Designing a minibinder for an archaeal PIN domain-containing protein

The target is a PIN domain-containing protein from Archaea: MNTYVIDAYAWVEYFNGSPLGELVQEIVEDSTNIIYTNIVTVAELASSYSRNRLSFEGECKILKTLSRFHYIDENFAFEAGILHAKLRKDRKHIGLADTFVLLTARKHKAKVVTGDEDFRGLKEVIMIK

The starting binder is: SLDEELTALILAIIHAFPRVRRQQIAFQKAMRENADKVDPEDVARIDQEFNEELDRIGDELDAAVAARARVRQ

Predicted starting complex, target first:
């Protein structure tokens, strides 16, 4: 029915079972939806869990079960860098990882599900907070 | 259908995971706050018991996913 890209913020809320995670659950557990996770989000989550002395292997299995990974090849990275420079004109704190997520959404005609304020106001974005 | 039953099982297994993870996180926090009063070997052992339970849940998830994949063939 619809296609979504879930970022690290939204995945954390889902894994924590928080109130903000309830919207994420409705989206990722609906079998009519197509769910993407950019490979950079895996790196972000693994880093966050490792810094908190937690293994990420189990949650990664959940990610693989509920979503499809979008990988970053050379052409994608080049395009993302150009997009990032453009976005920074109005969004001084937007990072490359955010831009990879947004570009993934554009490639799939999808919406980003996030609570990260750097995304607020973009047409492809569903804010969970 | 069997596909629907396995999907429900998969979601049930997924929902069990955060309950164990939250308990582990709460345990780690309590042990850090009481570091002077606890034996580090006991903390490591209990943390490993949490990891073993999460591994068992992950194995159940893998098995259910594989079973559903066979039904979908």
């Amino acid at each position: 029915m619809n296609t979504y890209v879930i970022d690290a913020y939204a995945w954390v809320e889902y894994f924590n079972g928080s109130p903000l995670g309830e919207l994420v659950q409705e989206i990722v557990e609906d079998s009519t939806n197509i769910i993407y996770t950019n490979i950079v989000t895996v790196a972000e989550l693994a880093s966050s869990y490792s810094r908190n002395r937690l293994s990420f292997e189990g949650e990664c299995k959940i990610l693989k079960t509920l979503s499809r990974f979008h990988y970053i090849d050379e052409n994608f990275a080049f395009e993302a860098g150009i997009l990032h420079a453009k976005l920074r004109k109005d969004r001084k704190h937007i990072g490359l990882a955010d831009t990879f997520v947004l570009l993934t959404a554009r490639k799939h005609k999808a919406k980003v599900v996030t609570g990260d304020e750097d995304f607020r106001g973009l047409k492809e974005v569903i804010m969970i907070k | 259908s069997l596909d629907e039953e396995l999907t429900a099982l998969i979601l049930a297994i997924i929902h069990a995971f955060p309950r164990v993870r939250r308990q582990q996180i709460a345990f780690q926090k309590a042990m850090r706050e009481n570091a002077d009063k606890v034996d580090p070997e006991d903390v490591a052992r209990i943390d490993q018991e949490f990891n073993e339970e999460l591994d068992r849940i992950g194995d159940e998830l893998d098995a259910a996913v594989a079973a559903r994949a066979r039904v979908r063939q």

All structures and binding effects described here are computed predictions, not laboratory measurements.

Problem 1. The binder's Ile14 rests against target Ile62 and Leu66, its Ile10 grazes target Thr65, and its Arg22 hydrogen-bonds to the backbone of target Asn16. What does Ile10→Gln/Ile14→Asp/Arg22→Ser, all in the first helix, do?

Solution. This step is predicted to diminish binding sharply, so the starting design remains the running best. The variant has no reliable placement on the target. A charge at position 14, facing hydrophobic side chains, is a likely cause, though the three changes cannot be separated.

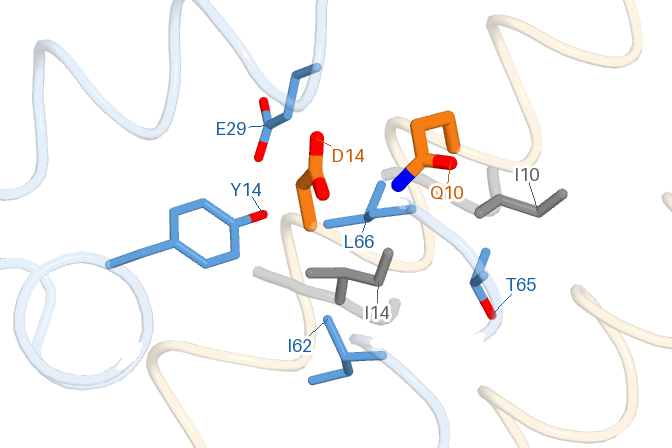
Ile14→Asp and Ile10→Gln are overlaid on the earlier pose, with old side chains gray, new ones orange, and target residues, including Ile62, Thr65 and Leu66, blue. The close-ups each come from a single predicted structure, whose polar contacts are dashed; only those that persist from model to model count as bonds in the text.

Problem 2. Binder Arg21 forms a salt bridge with target Glu59, hydrogen-bonds to the backbone of target Ser55 and, like binder Ile25, touches target Leu54. On the second helix, binder Leu61 meets target Lys61 and Ile62. How does Arg21→Lys/Ile25→Val/Leu61→His fare?

Solution. Predicted binding is greatly diminished, and no dependable pose emerges. Lysine offers fewer hydrogen bonds, valine has less reach and histidine is more polar, so any of them could be responsible.

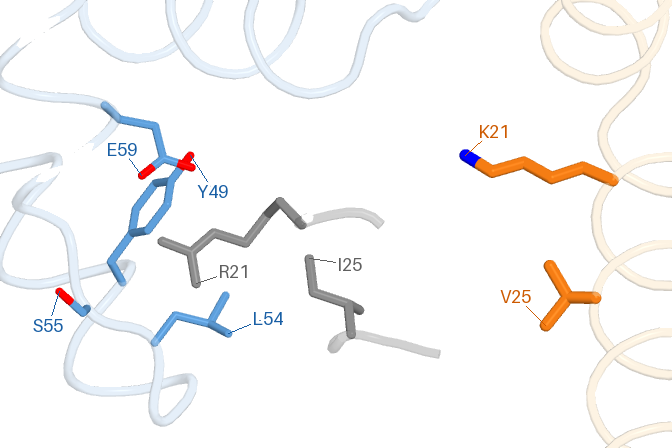
Arg21→Lys and Ile25→Val are overlaid on the earlier pose beside target Leu54, Ser55 and Glu59.

Problem 3. Binder Leu61 lies against the target's Lys61 and Ile62. What follows from Leu61→Glu alone?

Solution. The change is predicted to diminish binding severely, leaving the binder's position uncertain. A nearby lysine might seem to invite an acid, but leucine probably serves to cover that lysine's hydrocarbon stem and the neighboring isoleucine, a job that suits a carboxylate poorly.

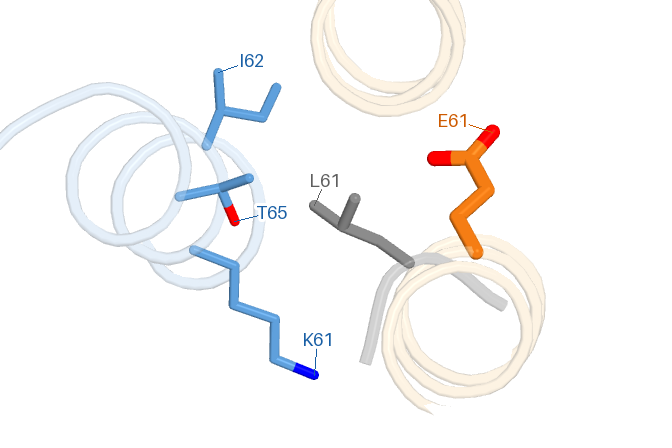
Leu61→Glu is overlaid on the earlier pose beside target Lys61, Ile62 and Thr65.

Problem 4. Binder Ile14 touches target Ile62 and Leu66, binder Arg21 engages target Leu54, Ser55 and Glu59, and binder Gln28 hydrogen-bonds to the backbone of target Arg53. What comes of Ile14→Thr/Arg21→Leu/Gln28→Glu?

Solution. Together they are predicted to diminish binding greatly, and no trustworthy complex results. The losses may add up: threonine offers less hydrophobic surface, leucine cannot form a salt bridge, and glutamate lacks glutamine's hydrogen-bond donor.

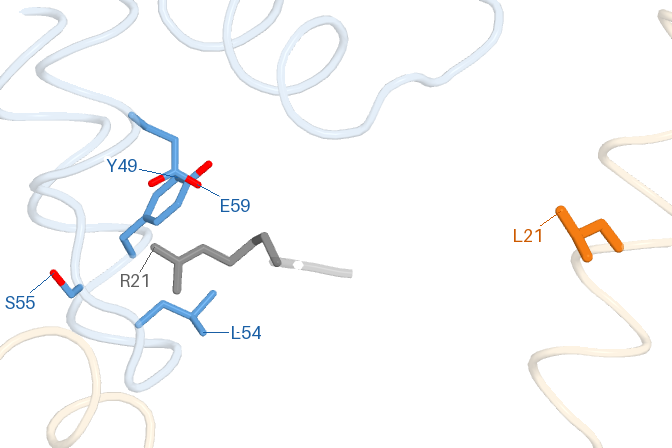
Arg21→Leu is overlaid on the earlier pose near target Leu54, Ser55 and Glu59.

Problem 5. Asp62, on the binder's second helix, lies against target Lys61 and forms a salt bridge with it. What is the effect of Asp62→Asn?

Solution. Modelled binding is sharply diminished, with no convincing pose. Asparagine is about the same size as aspartate but neutral, which suggests that the negative charge is what matters here.

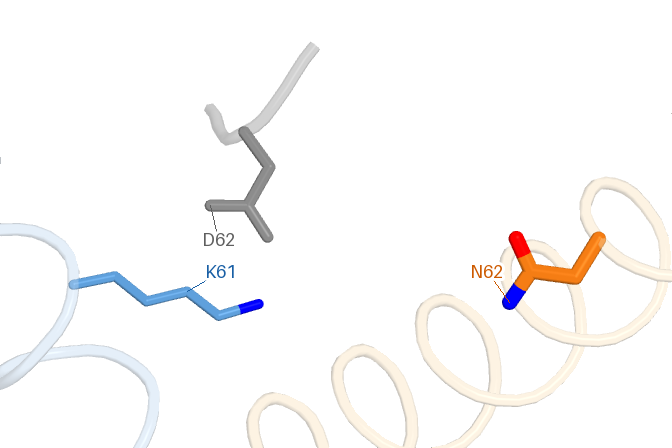
Asp62→Asn is overlaid on the earlier pose next to target Lys61.

Problem 6. Binder Arg21 links the target's loop residues Leu54 and Ser55 with its helical Glu59. How does Arg21→Tyr compare?

Solution. It is predicted to diminish binding by a wide margin. The ring settles against target Tyr49 and Leu54, but the salt bridge and backbone hydrogen bond disappear. The added packing apparently cannot repay those polar interactions.

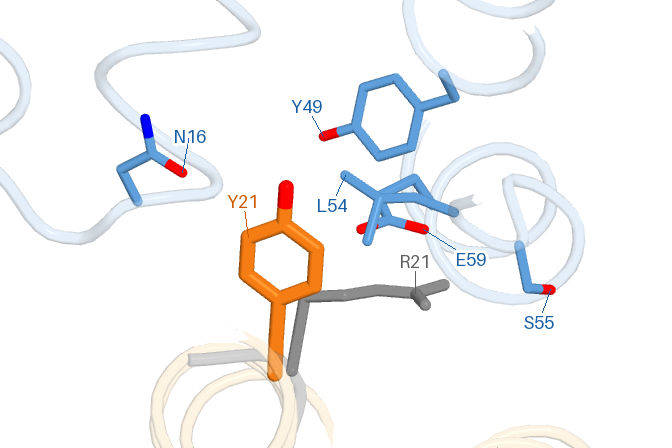
Arg21→Tyr is shown with target Tyr49, Leu54, Ser55 and Glu59.

Problem 7. Binder Leu61 sits on target Lys61 and Ile62. What happens with Leu61→Lys?

Solution. This change is predicted to diminish binding heavily. The new lysine hydrogen-bonds to target Thr65 and the backbone of target Lys61, but leaves target Ile62. Elsewhere, binder His15 gains target Gln25, while binder Arg21 and Ile25 lose target Leu54, suggesting a shifted fit. Since both charges fare badly, position 61 probably needs a nonpolar side chain.

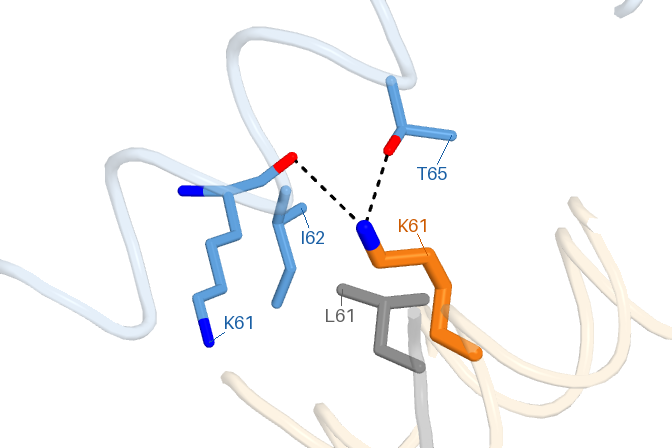
Leu61→Lys is shown with target Lys61, Ile62 and Thr65.

Problem 8. Binder Ile10 and Gly58 only brush target Thr65 and Lys61, respectively, while binder Arg21 holds target Leu54, Ser55 and Glu59. Where does Ile10→Thr/Arg21→Tyr/Gly58→Glu lead?

Solution. Computed binding is greatly diminished, and the binder cannot be placed with confidence. Tyrosine at 21 is damaging enough alone, so this step says little about its companions. The starting design is still the running best.

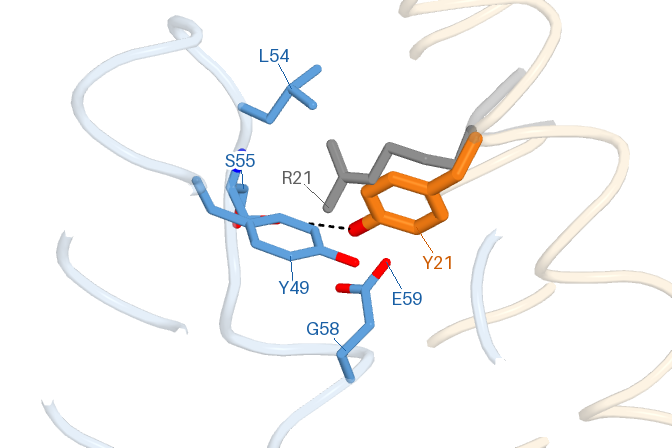
Arg21→Tyr appears beside target Tyr49, Leu54, Ser55, Gly58 and Glu59.

Problem 9. Phe17, on the binder's first helix, lies across target Gly58, Glu59 and Ile62. What does Phe17→Tyr do?

Solution. It is predicted to boost binding, and Tyr17 joins the running best. The ring keeps the same partners. Binder Pro18 gains target Phe15, binder Arg22 moves its hydrogen bond from the backbone of target Asn16 to that of Phe15, and binder Ile14 takes over target Thr65 from binder Val65. Tyrosine plausibly preserves the packing while its hydroxyl suits the polar surroundings, though it shows no new bond of its own here.

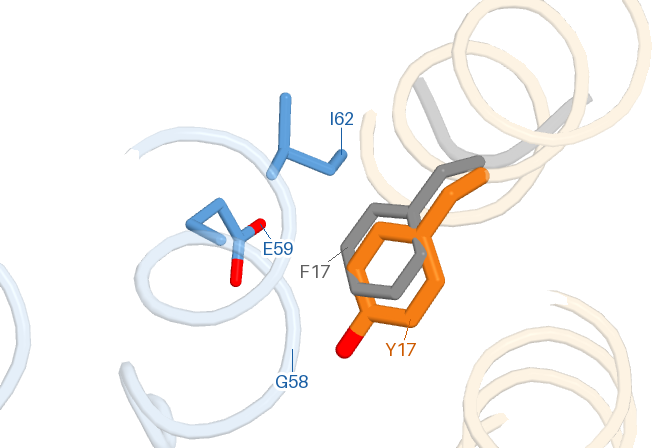
Phe17→Tyr is shown with target Gly58, Glu59 and Ile62.

Problem 10. In the running best, binder Gln28 and Val65 just skim target Leu54 and Thr65, respectively, and binder Asp62 pairs with target Lys61. How does Gln28→Arg/Asp62→Glu/Val65→Ala fare?

Solution. Predicted binding is essentially unchanged, and the changes are not kept. Arg28 hydrogen-bonds to the backbone of target Arg53, Glu62 retains the salt bridge, and Ala65 has no lasting contact. Either acid seems acceptable at 62, although gains and losses may be cancelling.

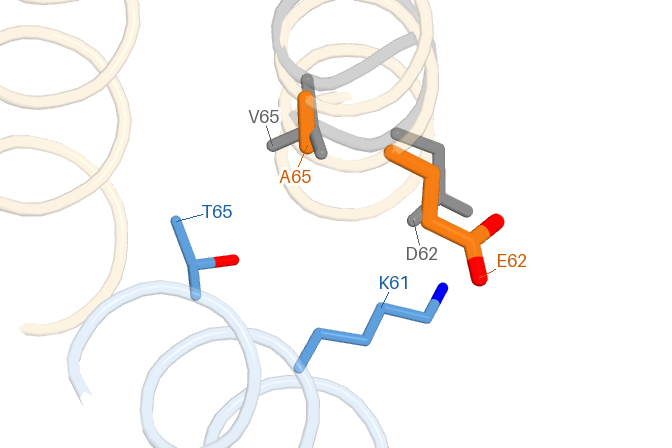
Asp62→Glu and Val65→Ala are shown with target Lys61 and Thr65.

Problem 11. Binder Ile10 grazes target Thr65, binder Leu11 leans on target Glu29, and binder Leu61 covers target Lys61 and Ile62. What results from Ile10→Val/Leu11→Ala/Leu61→Met?

Solution. The step is predicted to diminish binding. Val10 and Met61 keep their predecessors' partners, and the backbone of binder Gly58 gains a hydrogen bond to target Lys61, but Ala11 loses hold of target Glu29. That loss is a plausible cause, though methionine could also fit less well.

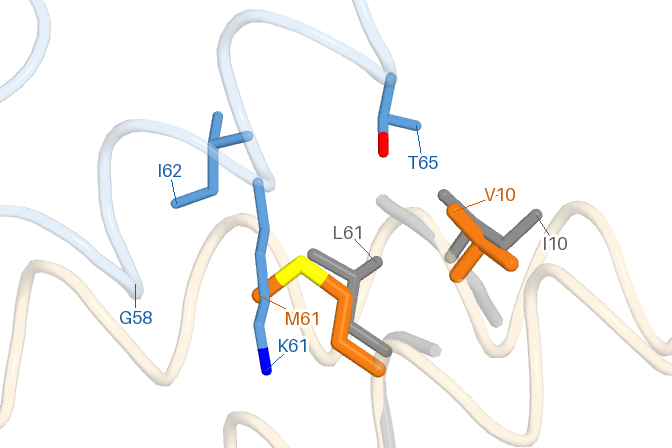
Leu61→Met and Ile10→Val are shown with target Lys61, Ile62 and Thr65.

Problem 12. Binder Gln28 and Asp59 lightly touch target Leu54 and Lys61, respectively, and binder Leu61 meets target Lys61 and Ile62. What about Gln28→Arg/Asp59→Lys/Leu61→Ile?

Solution. Expected binding is diminished. Arg28 only skims the target, Lys59 finds no stable partner, and Ile61 keeps target Ile62 alone. Both the reduced packing and a positive charge near target Lys61 may contribute.

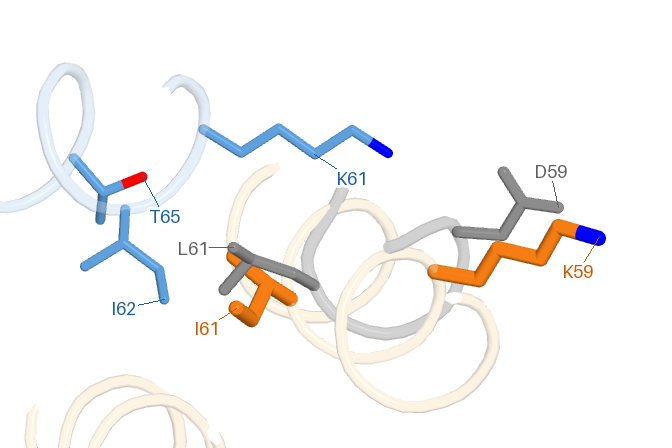
Leu61→Ile and Asp59→Lys are shown with target Lys61, Ile62 and Thr65.

Problem 13. Binder Leu11 contacts target Glu29, binder Tyr17 covers target Gly58, Glu59 and Ile62, and binder Gln24 brushes target Leu54. What does Leu11→Asn/Tyr17→Lys/Gln24→Val bring?

Solution. The combination is predicted to diminish binding drastically, and no clear pose remains. Losing the flat ring over the target's glycine may be costly, but the other changes could matter as much.

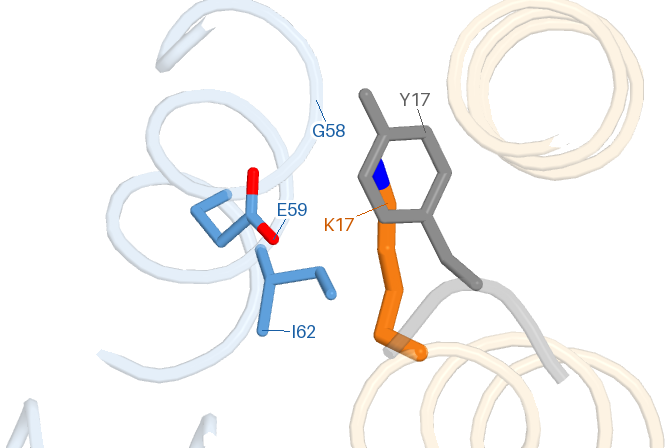
Tyr17→Lys is shown with target Gly58, Glu59 and Ile62.

Problem 14. Pro18, within the binder's first helix, touches target Phe15 and Ile62. What is the effect of Pro18→Met?

Solution. Modelled binding stays about level, so the running best keeps proline. Methionine additionally reaches target Tyr14, whose backbone now bonds to binder Arg22. However, binder Tyr17, Arg21 and Leu61 lose packing against target Glu59, Leu54 and Ile62, respectively, which may offset the gains.

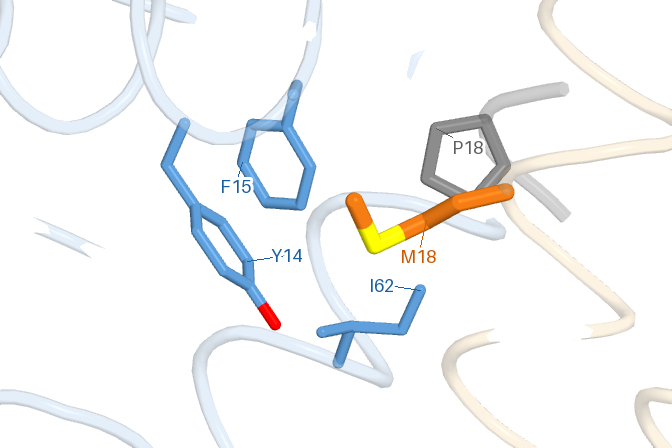
Pro18→Met is shown with target Tyr14, Phe15 and Ile62.

Problem 15. Gln24, on the binder's first helix, makes only glancing contact with target Leu54. What happens with Gln24→Asn?

Solution. The change is predicted to diminish binding greatly. Asn24 has no persistent contact, and binder Arg21 and Ile25 both come away from target Leu54. Glutamine may support its neighbors at this loop, as its own slight contact does not explain so large an effect.

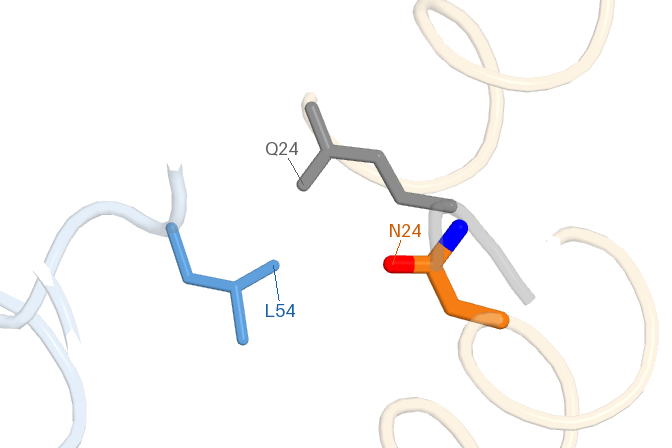
Gln24→Asn is shown with target Leu54.

Problem 16. Binder Pro18 touches target Phe15 and Ile62, binder Gln28 grazes target Leu54, and binder Asp62 pairs with target Lys61. How does Pro18→Leu/Gln28→Arg/Asp62→Glu fare?

Solution. This step is predicted to boost binding, and all three changes enter the running best. Leu18 adds target Tyr14 to proline's partners, Arg28 hydrogen-bonds to the backbones of target Asn52 and Arg53, and Glu62 preserves the salt bridge. Binder Tyr17 gains a hydrogen bond to target Glu59, and binder Arg22 to the backbones of target Tyr14 and Asn16, while binder Ile14 leaves target Thr65. Leucine may fill the aromatic patch and suit a helix better than proline. Yet methionine there brings no net gain and leucine is never tried alone, so the credit belongs to the combination.

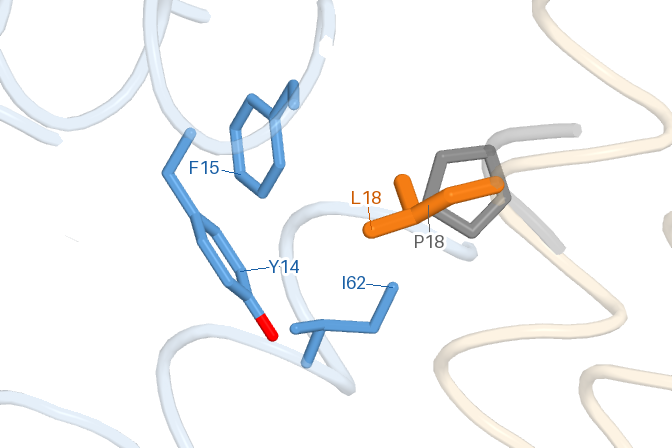
Pro18→Leu is shown with target Tyr14, Phe15 and Ile62.

The overall best design carries Phe17→Tyr/Pro18→Leu/Gln28→Arg/Asp62→Glu, which together are predicted to boost binding greatly over the start, with a confidently modelled interface. Its sequence is: SLDEELTALILAIIHAYLRVRRQQIAFRKAMRENADKVDPEDVARIDQEFNEELDRIGDELEAAVAARARVRQ

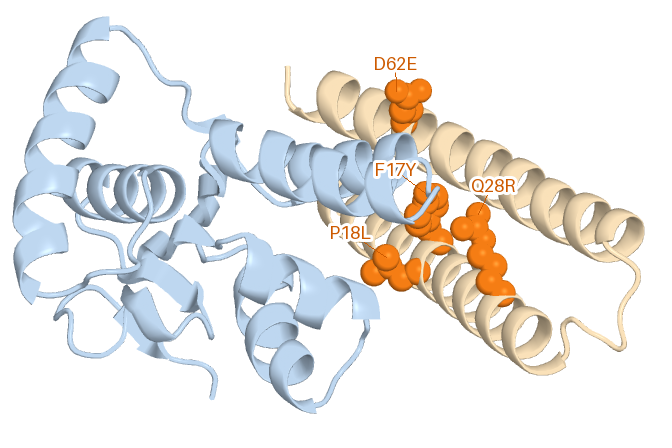
The final complex shows the target in pale blue and the binder in pale orange, with side chains that differ from the start as orange spheres.

The predictions favor a binder that covers target Ile62 and its neighbors with hydrophobic side chains: isoleucine at 14, a tyrosine ring at 17, and leucines at 18 and 61. Around these, binder Leu11 and His15 meet target Glu29, while binder Ile25, apparently supported by Gln24, rests on target Leu54.

They also favor well-placed polar partners. Arginine at binder position 21 pairs with target Glu59, arginines at 22 and 28 bond to the target's backbone, and an acid at 62, joined by binder Asp59, pairs with target Lys61. The clearest things to avoid in the binder, each shown by a single change, are either charge at 61, a neutral amide at 62, tyrosine at 21 and the shorter asparagine at 24. Polar residues at 14, lysine at 17 and loss of leucine at 11 also look unfavorable, although that evidence comes only from combined changes.